# Side-chain replacements in a minibinder against an EthD family reductase

The target was a bacterial EthD family reductase, possibly a single domain of it. Its site combined a helical surface with neighbouring strands.

Target sequence: MMKVVFLVKRRGDLTVEEYRQYSTDVHAPMVTGLPGLRRYVVNYSLALDESQAPAYDGLVELWFESAEAFQSAMASDAGQAAVADQANFLDTGQTVMLVVDEVSLLG

Starting binder, 94 residues: NNNSSNFFLRPLQTFKGQTYLAFAFRADDDYYVILMMTDEDGNKVAIQPKFKFKDGKITDLKIEVEADNYDEEELIEDGKEIVKQIAKEKIENR

In silico complex, binder last:
């Protein structure tokens, strides 16, 4: 099992609501179709108050069967479409991707 | 299980007049690259190298391809050349 994490910022011309709506209703269906994807979770940041924008608008978690599955998923038609779609709602220049080793310590 | 891989989002790799969107990551001792482009006719190409990189040298290079209306063997050869180009640039920037 390979886990990938994205930290994302919305495109500068979108409100938080527009970002969340697009991410959930338009982008997520493209991602759920990725081959070898086993789990997909989108976490939307909560602001402390209106004067304190969060450092990132979202934290996205993806679990793939293997590194090879992730490589194949990204190269697939669905993966190419999902990557291309990021520009419609994300500031892709500020996106951070981490390939992580998940350790479950409780649960 | 080794270190988390670094990757570059939206780097462009130009080869034979075509511009590829390139992703790279490392898992254990293997480097994975995904090269993606769409030609002017809308045909999609994905080239998927996997290799080890030690002491400035590429070893164990394997390339898989997925493409619309392209000769896969030619794309595999293109992938080999692109990986050499990437590796050369990595060495020269060190």
């Amino acid at each position: 099992m390979m886990k990938v994490v994205f930290l994302v910022k919305r495109r500068g011309d979108l409100t938080v609501e527009e970002y969340r709506q697009y991410s959930t209703d338009v982008h997520a269906p493209m991602v759920t179709g990725l081959p070898g994807l086993r789990r997909y979770v989108v976490n939307y940041s909560l602001a402390l108050d209106e004067s304190q924008a969060p450092a990132y608008d979202g934290l996205v978690e993806l679990w793939f069967e293997s590194a090879e599955a992730f490589q194949s998923a990204m190269a697939s038609d669905a993966g190419q479409a999902a990557v291309a779609d990021q520009a419609n709602f994300l500031d892709t220049g500020q996106t951070v991707m981490l390939v992580v080793d998940e350790v479950s310590l409780l649960g | 299980n080794n270190n988390s891989s670094n990757f570059f989002l939206r780097p462009l790799q130009t080869f034979k007049g075509q511009t590829y969107l390139a992703f790279a990551f490392r898992a254990d001792d293997d480097y994975y690259v995904i090269l993606m482009m769409t030609d002017e006719d809308g045909n999609k190409v994905a080239i998927q190298p996997k290799f080890k990189f030690k002491d400035g040298k590429i070893t164990d290079l394997k390339i898989e391809v997925e493409a619309d209306n392209y000769d896969e063997e030619e794309l595999i050869e293109d992938g080999k050349e692109i990986v050499k180009q990437i590796a050369k640039e990595k060495i020269e920037n060190r």

The binder met this site with its strands. Its Phe7, Phe23, Phe25 and Ile34 covered largely nonpolar target side chains, while its Tyr32 and Lys50 engaged target Glu68. Every gain, loss and unchanged result below, like every structure, was estimated by computation rather than measured. Each mutant was made from the current lead, initially the starting binder.

## Central aromatics and their surroundings

With p.Arg10Gln and p.Met36Phe, computed binding was essentially unchanged, and neither was kept. Binder Arg10 had only grazed the target, and Gln10 made no lasting contact. In a shifted pose, binder Phe36 kept methionine's contact with target Gln80 but lost Val83, while binder Lys44 gained a salt bridge to target Asp77, perhaps compensating.

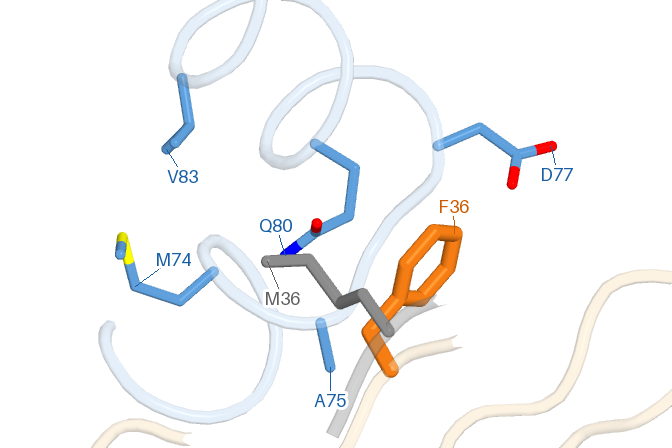
Binder p.Met36Phe, with the old side chain gray and the new one orange, near target Asp77, Gln80 and Val83 in blue. These views use one predicted model apiece and draw its polar contacts as dashes; a bond that most other predictions lack is treated as absent in the text.

The mutant carrying p.Phe7Trp and p.Phe25Leu was predicted to bind far more weakly. Binder Phe7 had rested on target Met97, and binder Phe25 on target Met2, Ala67 and Phe70. No reliable pose remained; the bulkier indole or the smaller leucine may have spoiled this nonpolar fit.

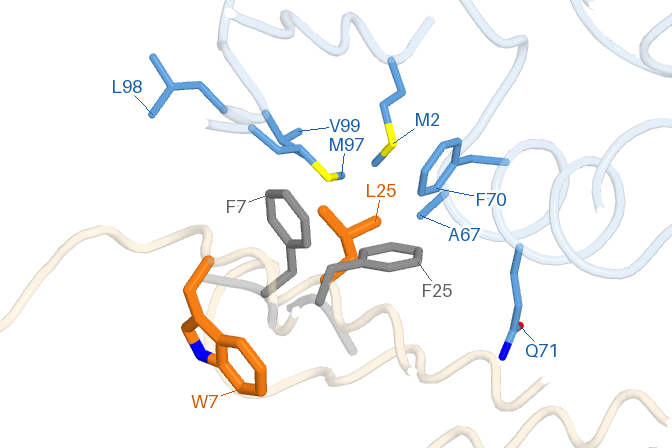
Binder p.Phe25Leu and p.Phe7Trp with target Met2, Ala67, Phe70 and Met97.

After p.Tyr32Thr and p.Lys44Arg, computed binding went down sharply, and the binder could not be placed confidently. Its Tyr32, on strand 3, had lain against target Ala67, Glu68 and Gln71, hydrogen-bonding to Glu68. Threonine probably lacked that reach, although the replacement of peripheral binder Lys44 could have contributed.

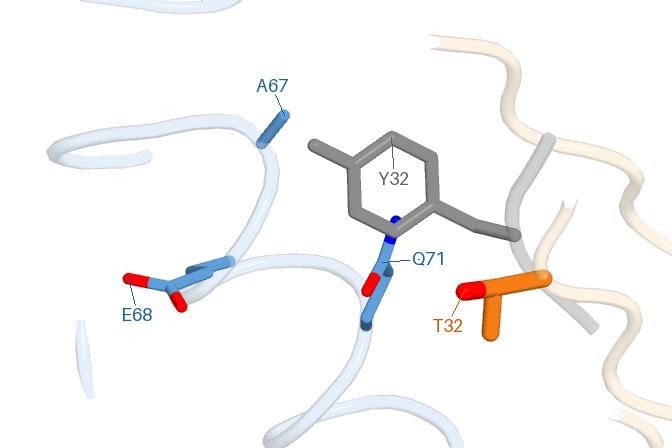
Binder p.Tyr32Thr beside target Ala67, Glu68 and Gln71.

Combining p.Phe25Asn with p.Glu66Asp gave a mutant far inferior by the score, with an uncertain pose. Binder Glu66 had merely brushed target Ala75 and Ser76, so the likelier cause was a small polar amide facing the hydrophobic patch around target Phe70.

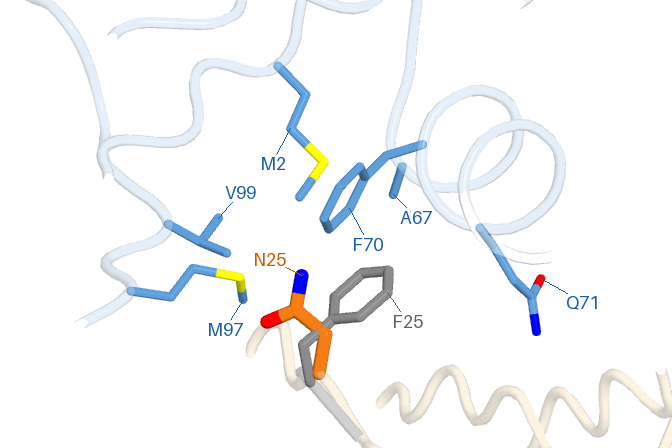
Binder p.Phe25Asn, laid onto the earlier pose, near target Met2, Ala67 and Phe70.

Predicted binding with p.Phe23Asn and p.Lys50Tyr was much weaker. The pair removed both a ring lying on target Met74 and Val83 and a charge paired with target Glu68. Either loss might explain why no dependable pose emerged.

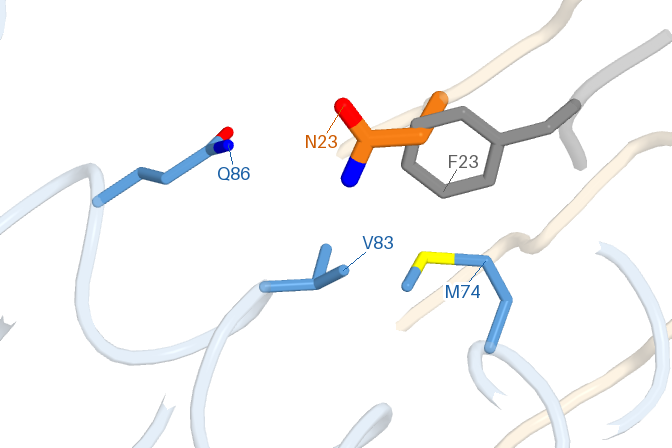
Binder p.Phe23Asn with target Met74, Val83 and Gln86.

The mutant with p.Arg10Gln and p.Ile34Val was superior by the score and became the current lead. Binder Val34, one carbon smaller than isoleucine, touched the same target residues, Gln71, Met74 and Ala75. Binder Gln10 gave up arginine's faint contacts with target Gln86 and Thr92. The contacts did not explain the gain.

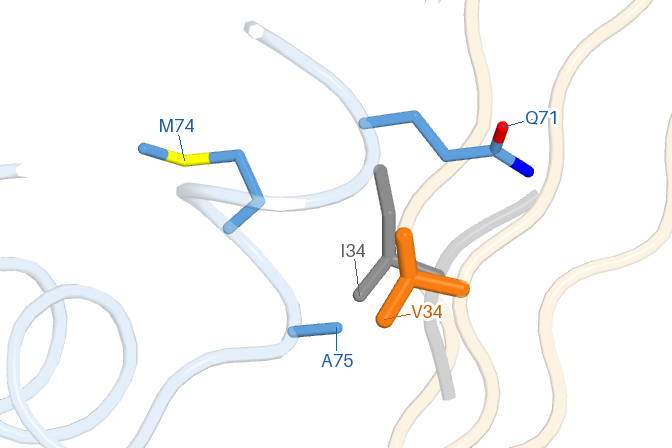
Binder p.Ile34Val facing target Gln71, Met74 and Ala75.

Together, p.Phe7Met, p.Phe23Glu and p.Phe25Val sent computed binding far down. The binder's rings had covered a surface including target Phe70, Met74 and Met97. Removing them and putting a carboxylate near nonpolar side chains was probably costly, and no trustworthy pose was found.

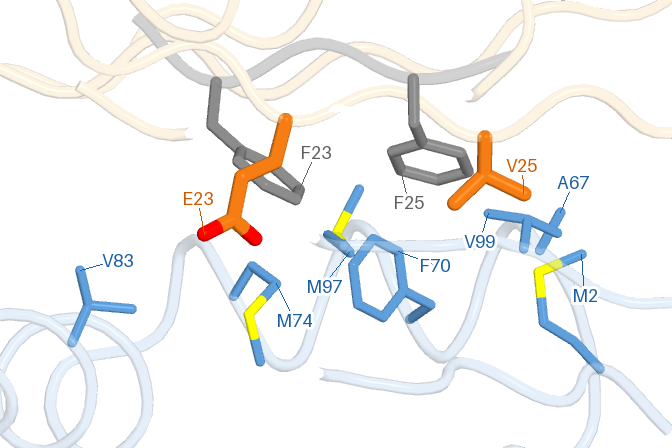
Binder p.Phe25Val and p.Phe23Glu near target Met2, Phe70, Met74 and Met97.

## The rim and the target's strands

Carrying p.Phe15His, p.Leu21Phe and p.Asp30Glu, the next mutant was expected to be a stronger binder, and it became the current lead. Binder positions 15 and 21 had no persistent target contact before or after. The longer binder Glu30 approached target Glu68, a normally unfavourable meeting of like charges, so the contacts left the improvement unexplained.

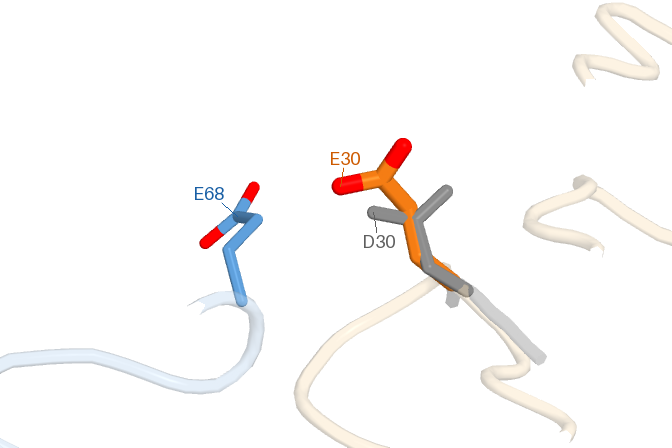
Binder p.Asp30Glu beside target Glu68.

With p.Phe7Trp and p.Phe25Met, predicted binding was far weaker and the pose unresolved. Binder Phe25 had spanned target Met2, Ala67, Phe70, Gln71 and Val99. Flexible methionine may have been a poor substitute for a flat ring, but binder Trp7 again confounded the comparison.

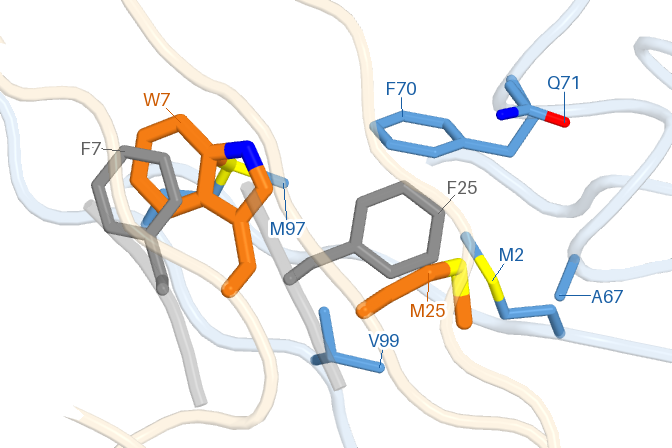
Binder p.Phe25Met and p.Phe7Trp with target Met2, Phe70, Met97 and Val99.

After p.Pro11His and p.Met36Phe, computed binding went up, and both passed into the current lead. Binder Phe36 reached target Val83 as well as Gln80, whereas methionine had reached only Gln80. Binder His11 made no stable contact, but strand 1 engaged differently: binder Phe8 settled against target Phe6 and Met97, and binder Gln10 hydrogen-bonded to target Gln86. Meanwhile, binder Phe7 and Phe23 left target Met97. Removing proline may have freed the strand's backbone, though neither replacement was tested alone.

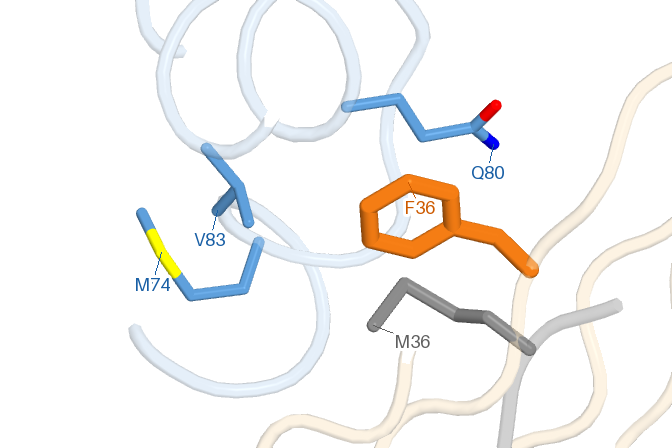
Binder p.Met36Phe near target Met74, Gln80 and Val83.

## Along the target's helices

The mutant bearing p.Lys44Ser and p.Lys50Thr was far inferior by the score. These strand 4 lysines had formed salt bridges with target Asp77 and Glu68, respectively, which short neutral side chains could not reproduce. Binder Phe8 also lost target Phe6, and binder Gln10 lost target Gln86. New packing elsewhere apparently did not compensate.

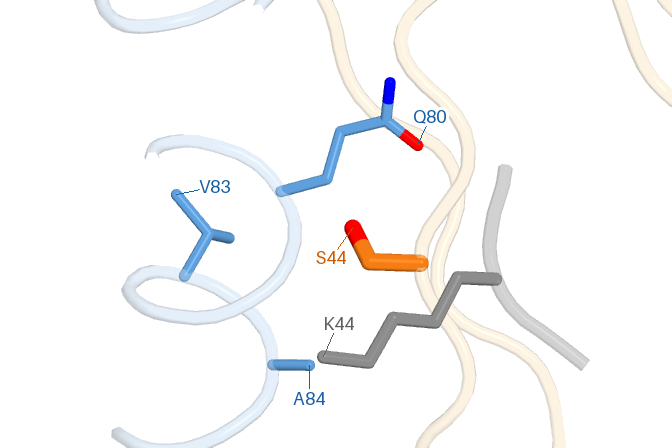
Binder p.Lys44Ser near target Gln80, Val83 and Ala84, with the old binder laid onto the new pose.

With p.Asn6Met, p.Phe25Tyr and p.Phe36Leu, the design was predicted to bind more weakly. Binder Tyr25 kept most of the ring's packing and added hydrogen bonds to the target backbone at Ala67 and Gln71. Binder Leu36 still met target Gln80 and Val83, while binder Met6 lost asparagine's marginal contacts. Binder Phe8 parted from target Phe6, one possible reason the extra hydrogen bonds brought no net benefit.

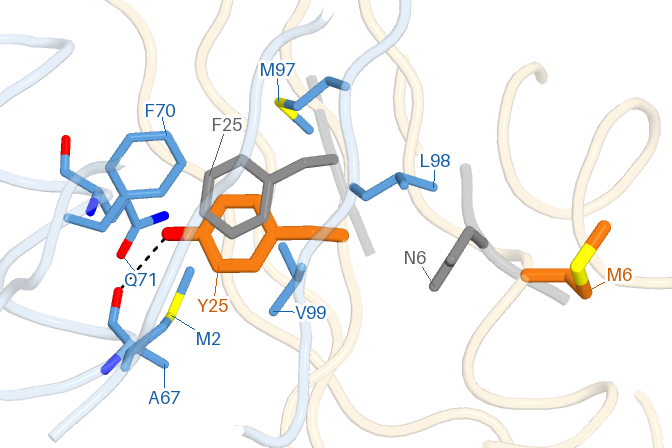
Binder p.Phe25Tyr and p.Asn6Met with target Ala67, Gln71, Leu98 and Val99.

Introducing p.Lys44Leu, p.Val45Leu and p.Gln48Asn drove computed binding down steeply. Binder Leu44 traded the salt bridge to target Asp77 for packing against target Gln80, Val83 and Ala84. Binder Leu45 scarcely reached the target, and the shorter binder Asn48 lost target Ala75. Strand 1 again lost its contacts with target Phe6 and Gln86, suggesting a disturbance beyond strand 4.

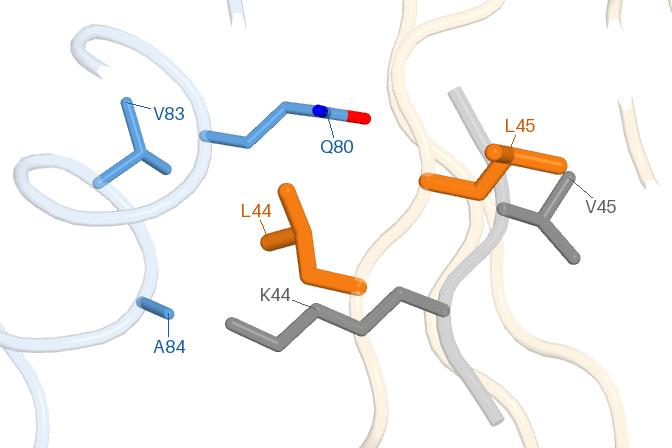
Binder p.Lys44Leu and p.Val45Leu near target Gln80, Val83 and Ala84, with the old binder superposed on the new pose.

## The surface around target Phe70 and Met74

The p.Ala27Leu and p.Thr38Leu mutant was expected to be a much weaker binder, and it lacked a reliable pose. Binder Ala27 had lightly touched target Ala67 and Val99, while binder Thr38 had no regular target partner. Leucine might have crowded the interface or disturbed the binder's sheet; the contacts did not settle this.

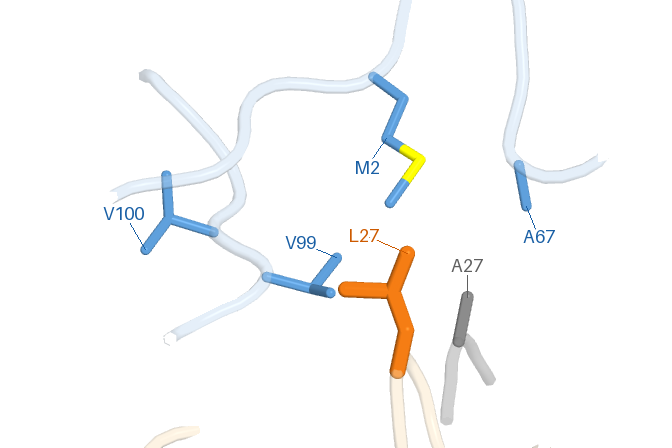
Binder p.Ala27Leu, laid onto the earlier pose, beside target Met2, Ala67 and Val99.

For p.Gln10His, p.Phe23Trp and p.Lys50Val, predicted binding was much weaker, with no convincing placement. The replacements altered the hydrogen-bond partner of target Gln86, enlarged the ring against target Phe70 and Met74, and removed the salt bridge to target Glu68. Their effects could not be separated.

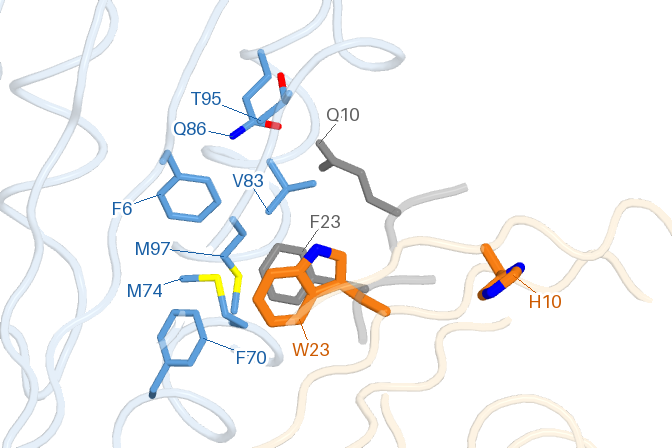
Binder p.Phe23Trp and p.Gln10His with target Phe70, Met74 and Gln86.

Pairing p.Phe23Val with p.Val45Tyr left the mutant far inferior by the score. Binder Val23 retained target Met74 but no longer reached Phe70, and binder Tyr45 only skimmed target Gln80. Lost packing between aromatic rings was a plausible cause.

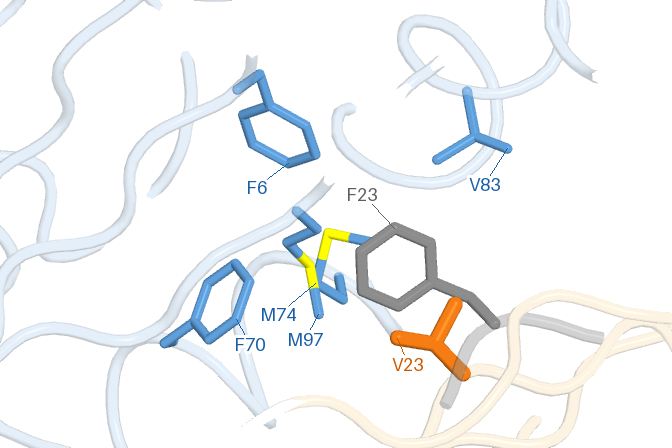
Binder p.Phe23Val facing target Phe70, Met74 and Met97.

With p.Phe23Val, p.Val34Leu and p.Val45Ser, computed binding dropped heavily and the pose became uncertain. Beyond the loss of the ring, leucine may have fitted poorly where binder Val34 had met target Gln71, Met74 and Ala75. Binder Ser45 also replaced a residue that generally favours strands.

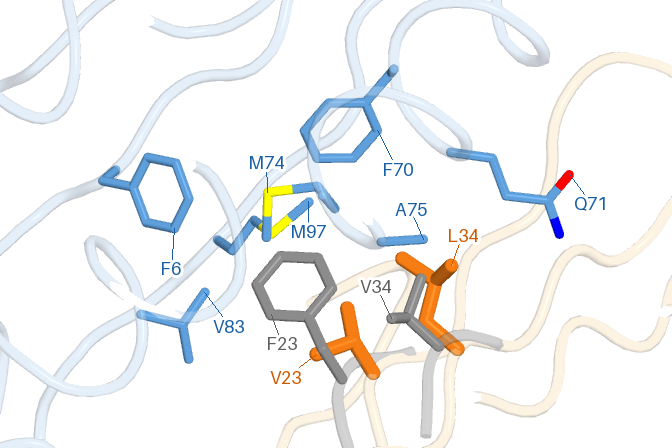
Binder p.Val34Leu and p.Phe23Val near target Phe70, Gln71, Met74 and Ala75.

The mutant combining p.Phe23Leu, p.Phe25Met and p.Lys44Leu was predicted to bind far more weakly and had no credible pose. Both strand 2 rings against target Phe70 were gone, as was the charge paired with target Asp77. Hydrophobic character alone seemed insufficient across these positions.

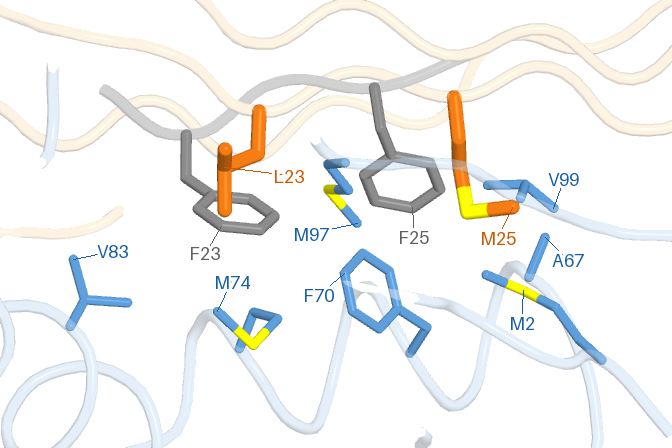
Binder p.Phe25Met and p.Phe23Leu with target Met2, Ala67, Phe70 and Met74.

## The edge near target Asp77

After p.Phe36Arg and p.Pro49Leu, computed binding stayed about level, and the current lead was retained. Binder Arg36 kept target Gln80 and lost Val83, but formed a salt bridge with target Asp77 and hydrogen bonds to the target backbone at Ala75 and Ser76. These may have offset lost packing, including that of binder Phe8 on target Phe6. Binder Leu49 preserved proline's backbone hydrogen bond to target Gln71.

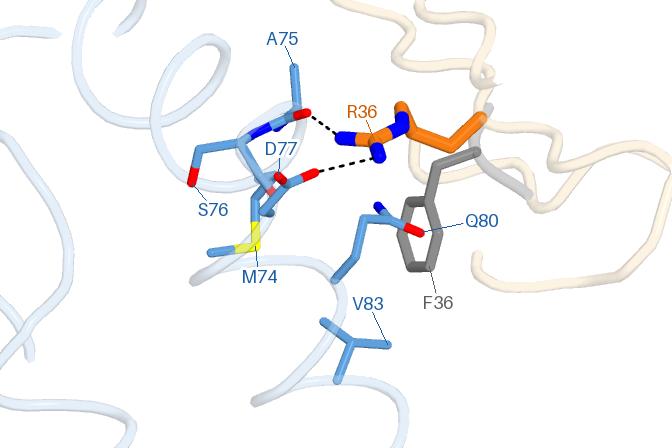
Binder p.Phe36Arg beside target Ala75, Ser76, Asp77 and Gln80.

## The whole interface

The best design carried p.Arg10Gln, p.Pro11His, p.Phe15His, p.Leu21Phe, p.Asp30Glu, p.Ile34Val and p.Met36Phe. It was far superior to the start by the score, and its interface was predicted with confidence.

Final sequence: NNNSSNFFLQHLQTHKGQTYFAFAFRADDEYYVVLFMTDEDGNKVAIQPKFKFKDGKITDLKIEVEADNYDEEELIEDGKEIVKQIAKEKIENR

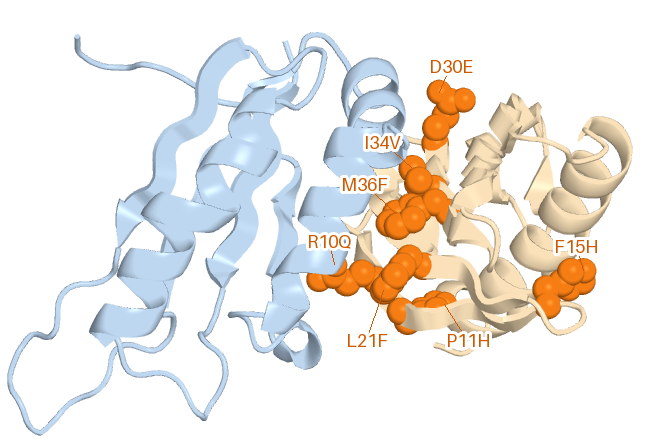
The final complex, with the target pale blue, the binder pale orange and side chains differing from the start as orange spheres.

The predictions favoured phenylalanine at binder positions 23 and 25, covering target Met2, Ala67, Phe70, Met74 and Met97. Around them, they favoured binder Tyr32 and a compact Val34 near target Gln71, with binder Lys44 and Lys50 opposite target Asp77 and Glu68. The preferred strand 1, without proline at position 11, brought binder Phe8 to target Phe6 and binder Gln10 to target Gln86. Binder position 36 accommodated either a packing ring or an arginine, and positions 33 and 49 bonded through the backbone.

Because replacements always came in groups, these preferences remained inferences. The predictions argued against shrinking, enlarging or adding polarity to the central rings, shortening binder Tyr32, neutralising the two lysines, and putting leucines at binder positions 27 and 38 together.